# Fitting a two-helix minibinder to a bacterial cyclic nucleotide-binding protein

A tyrosine marks one end of a largely hydrophobic, helical surface on our target, a bacterial cyclic nucleotide-binding domain-containing protein. A 64-residue minibinder lays two helices across this surface. The structures and binding effects described here may be plausible, but all are computed and none is measured.

Target sequence: MTPSEKIFSLKGILPFNRLRDSELILIAEITKYRSYAPGEKITSAGRILPKLYITIDGELTAEGPENGEKFPVPQVFGVESLLMDHPIIHSLSASEPGGANCLLINKGHFFTIMYECPELVIGFAETINYSPRIFFQILE

Starting binder sequence: MSDEEYLRELKEILRELKELIEEYEEKIKKADEEEAEFYRIMLEFIKRGKEKYERMIREVEERL

The two are predicted to dock like this:
Amino acid sequence: MTPSEKIFSLKGILPFNRLRDSELILIAEITKYRSYAPGEKITSAGRILPKLYITIDGELTAEGPENGEKFPVPQVFGVESLLMDHPIIHSLSASEPGGANCLLINKGHFFTIMYECPELVIGFAETINYSPRIFFQILE
Amino acid sequence: MSDEEYLRELKEILRELKELIEEYEEKIKKADEEEAEFYRIMLEFIKRGKEKYERMIREVEERL
Repeated sequence: MTPSEKIFSLKGILPFNRLRDSELILIAEITKYRSYAPGEKITSAGRILPKLYITIDGELTAEGPENGEKFPVPQVFGVESLLMDHPIIHSLSASEPGGANCLLINKGHFFTIMYECPELVIGFAETINYSPRIFFQILE
Repeated sequence: MSDEEYLRELKEILRELKELIEEYEEKIKKADEEEAEFYRIMLEFIKRGKEKYERMIREVEERL
């Protein structure tokens, strides 16, 4: 995936759509593209999610440990895990039949862009509207 | 873009950061301990952003 294609995709995604082109160039450089086949497992329940997942096409599915209940996975997913190091309580996979295409940001790069891009911090603060307990186990 | 236009944009972002600080302080008061810890971590980043924009504004104002 080219840097221009990454930037175009990010411009359509809250909160990245708040950023100037210079900031989007930086983010494109630190992201890795991954394509997941339909039903491909991304992580098992009980693991700490090591990356921010930005779904640019398709959908991710989280599946609960009880009765197979499925939960909506936000297009930008993993902020709480990166900040809190709480393990995910669901298994995470690419949806069927379409799979998912993602841009991935590792933890170190995530902290760098949070320090460098206050408009991104504003965007996350405004768009985070769910309890960490929905997806992540509290470690005390 | 003129320095005056730039300064106005910086001040608007600073205003947003200040509003978020107030919002997050209220969220912390109402949240349970674990949610409050998450909000405190986010608040730390919001406050760092505020300090960065305050510095940028001072530097622009010194040039004017």

Each candidate is built from the current lead, the best design so far, and compared with it.

## Beside the target's tyrosine

The first candidate carries R48H in the binder's second helix, and its predicted binding is much stronger. The arginine simply rests against target Y115, whereas histidine keeps that contact and adds a hydrogen bond to the Y115 backbone. A shorter polar side chain may be better placed to reach the main chain. Elsewhere, binder E35 and F38 gain contact with target Y130, while binder D32 loses its salt bridge to target R133. R48H is carried forward.

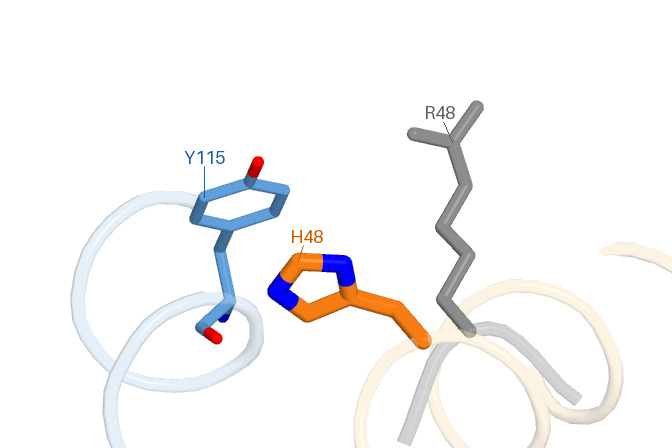
R48H beside target Y115, with the old side chain in gray, the new one in orange and target residues in blue. Each close-up shows one of several predicted models, with close polar atoms joined by dashes; a bond that most other predictions lack is treated as absent in the text.

## Along the second helix

Swap in F38N and F45W together, and the model gives a much weaker binder, with no reliable bound arrangement. In the current lead, F38 lies against target E80, L83, M84, I128 and Y130, and F45 against F111, M114, Y115 and V121. Asparagine is polar for such surroundings and tryptophan may be too bulky, but their effects cannot be separated.

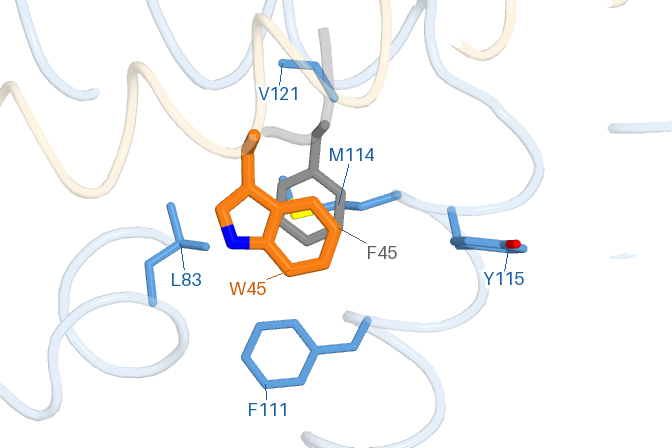
F45W with target L83, F111, M114, Y115 and V121.

With I41L, interaction with the target is predicted to be disfavoured. Both isomers touch target L83, so the contacts do not explain the loss.

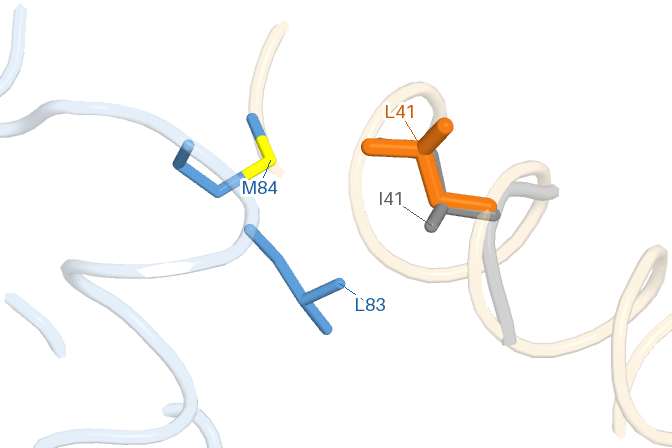
I41L with target L83 and M84.

Predicted binding after F45L is weaker. Leucine still meets target M114, Y115 and V121 but no longer reaches F111, and binder K52 loses its hydrogen bond to the target's E116 backbone. The smaller side chain probably fills this hydrophobic patch less completely.

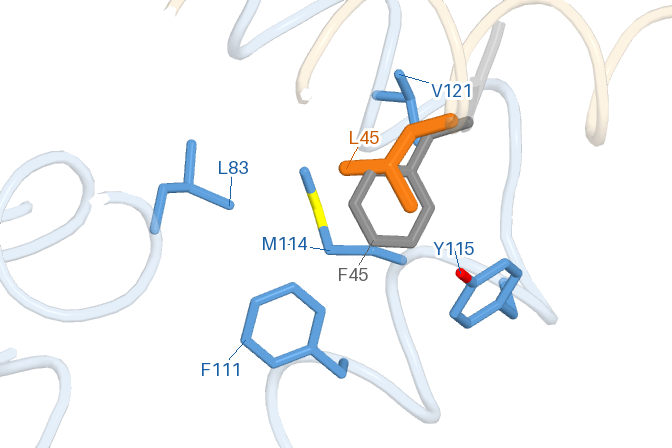
F45L with target L83, F111, M114, Y115 and V121.

Introduce E34N and F38I, and the design ends up a weaker binder in the model. At position 34, near the start of the helix, asparagine gives up the glutamate's hydrogen bond and packing with target H86, keeps I138 and bonds to E140. Isoleucine at 38 retains target E80, L83 and M84 but loses I128 and Y130. Binder M42 gains target I128 and the D32 salt bridge returns, apparently without compensating. Either substitution could be responsible.

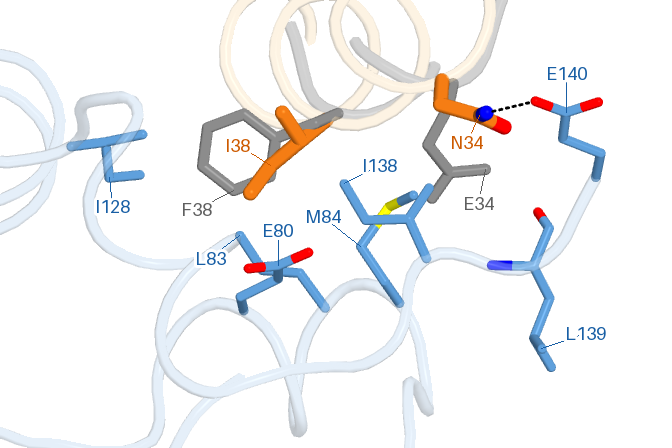
F38I and E34N with target E80, L83, M84, I128, I138, L139 and E140.

## The ends of the first helix's contact face

Pairing I13F with Y24M is expected to strongly disfavour the interaction. Phenylalanine at 13 extends the isoleucine's contact with target E119 to P118 and I122. Methionine at 24, however, only grazes target A125, where tyrosine both packs and bonds to the backbone. Binder F38 also loses target L83 and I128, suggesting that the pair disturbs the fit of the other helix. More contact at one position does not guarantee a better interface.

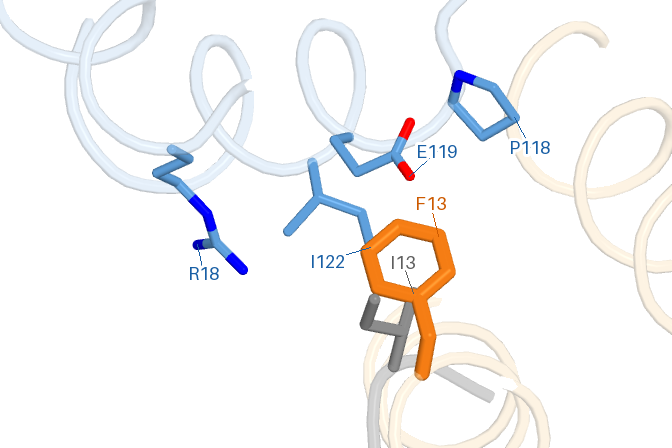
I13F with target R18, P118, E119 and I122.

## The middle of the second helix

Binding after M42V is computed to be much weaker. The long, flexible methionine reaches target L83, M114, F124 and A125, while valine touches only A125. The short side chain likely leaves a gap in the middle of the interface, and its branching near the backbone is also less suited to a helix.

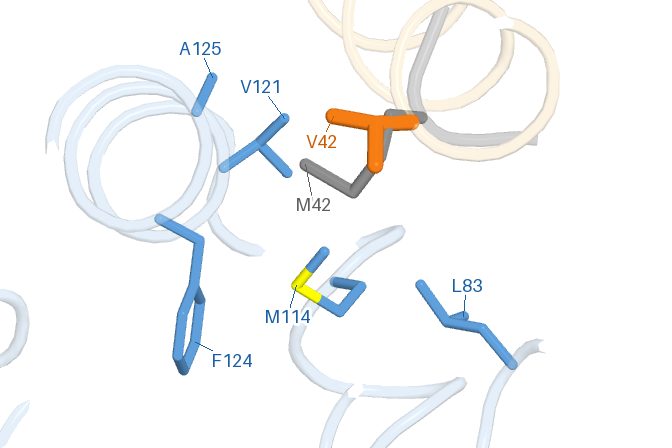
M42V with target L83, M114, V121, F124 and A125.

Swap in F45M and the predicted result is a weaker binder. Methionine keeps target F111, M114 and V121 but drops Y115. Leucine and methionine thus each miss a different aromatic neighbour, which suggests that phenylalanine's broad ring is suited to spanning both.

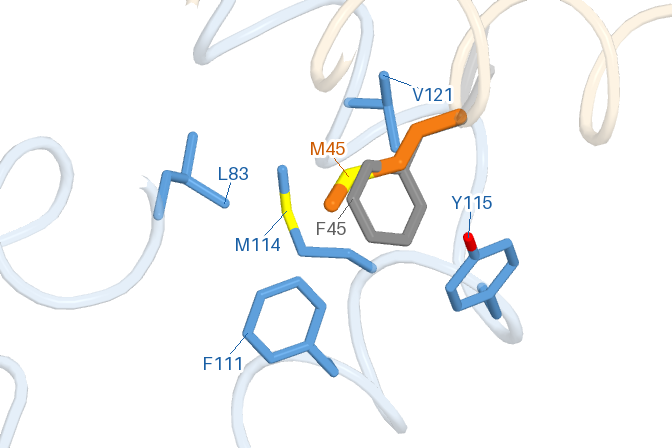
F45M with target L83, F111, M114, Y115 and V121.

## Polar positions on the second helix

Under E34Q, the modelled interaction is essentially unaffected. Glutamine stays against target H86 but loses the hydrogen bond to it and the contact with I138. Neither these contacts nor the negative charge seems to contribute much, and the current lead keeps E34.

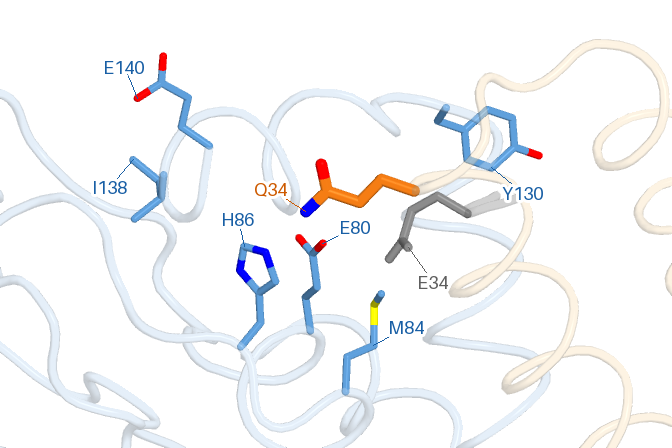
E34Q with target E80, M84, H86, Y130, I138 and E140.

Predicted binding after E62A is about the same. This position is near the binder's C-terminus, where neither side chain makes lasting contact with the target. The substitution is not kept.

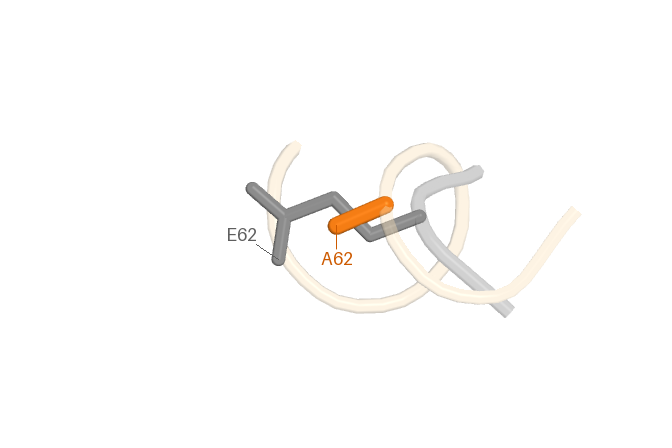
E62A, with no target residue close enough to be drawn.

Put in H48N and the candidate is expected to bind much like the current lead. Asparagine reproduces both the packing against target Y115 and the bond to its backbone, although binder K52 loses its backbone bond to target E116. A compact hydrogen-bonding group appears to matter more here than a ring. H48 stays.

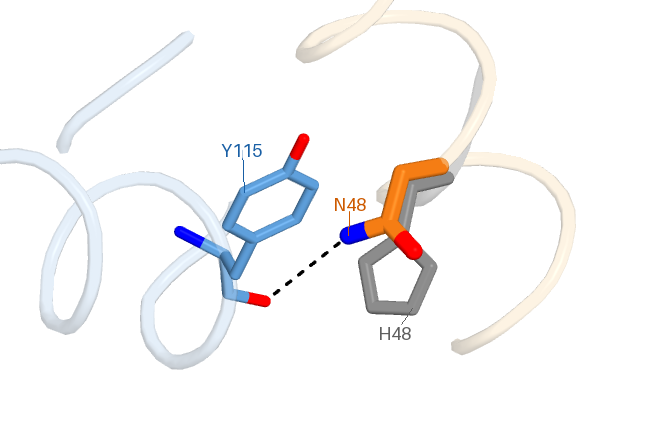
H48N beside target Y115.

## Facing the target's I122 and A125

With L20I in the first helix and Y39P in the second, the predicted interaction is strongly disfavoured. Isoleucine keeps the leucine's contact with target I122 but trades A125 for E126. Proline loses the tyrosine's contact with target Y130, and nearby binder E34 loses its bond to target H86. Lacking a backbone NH, proline may distort the helix, though this candidate cannot isolate its effect.

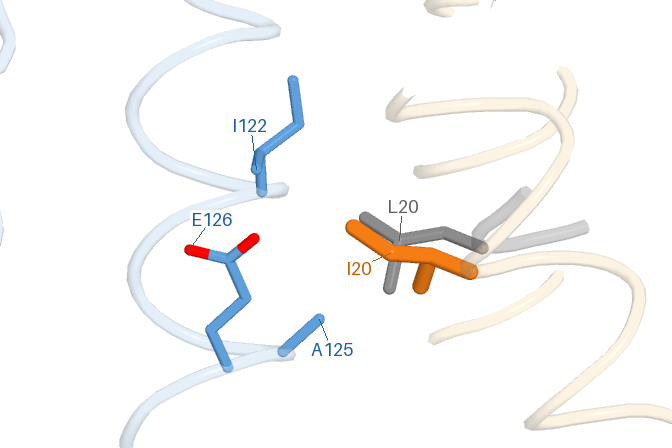
L20I with target I122, A125 and E126.

Binding after L17Y, in the first helix, is predicted to be much weaker. Leucine sits against target I122, but with tyrosine no dependable complex emerges. A large ring with a polar tip may not fit this nonpolar spot.

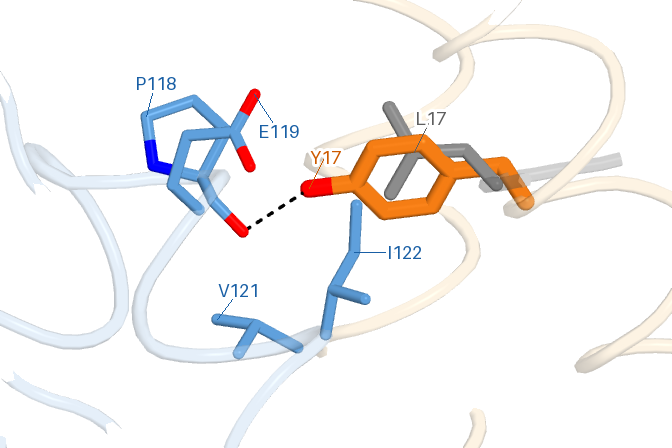
L17Y with target P118, E119, V121 and I122.

## Around the target's M84

Swap in F38G and the model again gives a much weaker binder. Of the phenylalanine's broad contact with target E80, L83, M84, I128 and Y130, only a faint touch on M84 remains. Binder E34, E35 and E37 lose contacts too, despite new bonds from binder E23 and K27 to target N129. Glycine probably both empties the patch and loosens the helix.

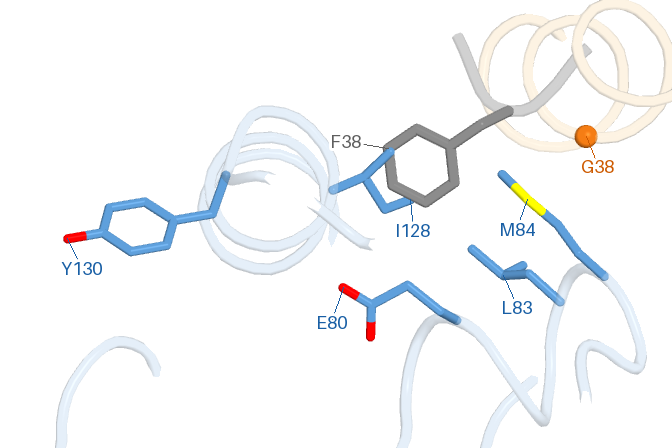
F38G with target E80, L83, M84, I128 and Y130.

Under E34Y, interaction with the target is predicted to be favoured. The glutamate's bond to target H86 and contact with I138 give way to a bond to E80 and packing against E80, M84, H86 and F136. Binder E35 and F38 shift from target Y130 to F136, and binder E23 bonds to target N129. Tyrosine seems to offer what glutamine does not: a broad ring for packing, tipped with a hydroxyl that can reach an acidic partner. E34Y joins the current lead.

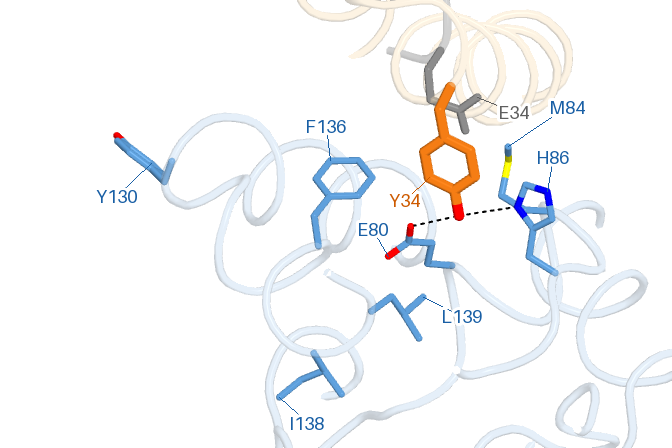
E34Y with target E80, M84, H86, Y130, F136, I138 and L139.

## Around the target's I128 and N129

Predicted binding after E23Q and Y24F, both in the first helix, is stronger. Glutamine preserves the bond to target N129 while shedding a charge. Phenylalanine gives up the tyrosine's bond to the target's A125 backbone, but still packs against A125 and now reaches I128. Nonpolar packing may outweigh the lost bond, though neither substitution is tested alone. Both are kept.

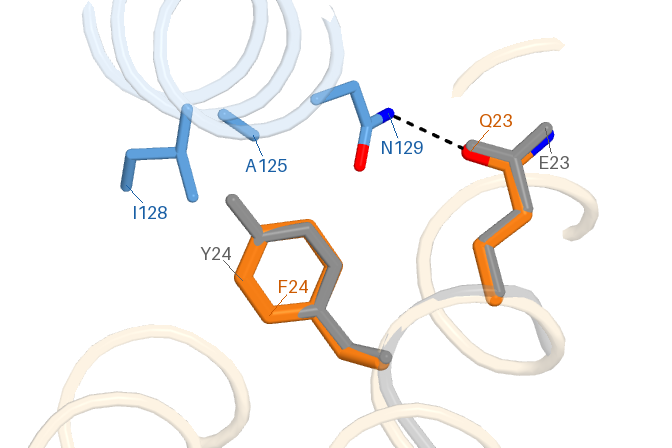
Y24F and E23Q with target A125, I128 and N129.

## What the target wants from a binder

The best design combines E23Q, Y24F, E34Y and R48H. It has a confidently modelled interface and is predicted to bind far better than the starting design.

Final binder sequence: MSDEEYLRELKEILRELKELIEQFEEKIKKADEYEAEFYRIMLEFIKHGKEKYERMIREVEERL

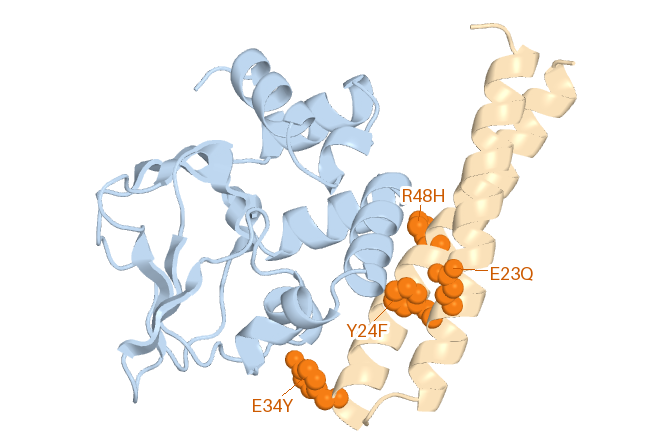
The final complex, with the target in pale blue, the binder in pale orange and side chains that differ from the start as orange spheres.

The predictions favour a hydrophobic ridge on the binder's second helix: phenylalanine at 38 against target L83, M84 and I128, isoleucine at 41 against L83, a long methionine at 42 reaching M114 and F124, and phenylalanine at 45 spanning F111 and Y115. On the first helix, they favour keeping leucine at 17 against target I122. The evidence for leucine at 20, and for glutamine at 23 with phenylalanine at 24, comes only from paired substitutions.

At the ends of the ridge, the predictions favour side chains that both pack and hydrogen-bond: tyrosine at 34 for target E80, and histidine or asparagine at 48 for the Y115 backbone. They argue against shrinking positions 38, 42 or 45, placing tyrosine at 17, or putting glycine, and probably proline, within the binding helix.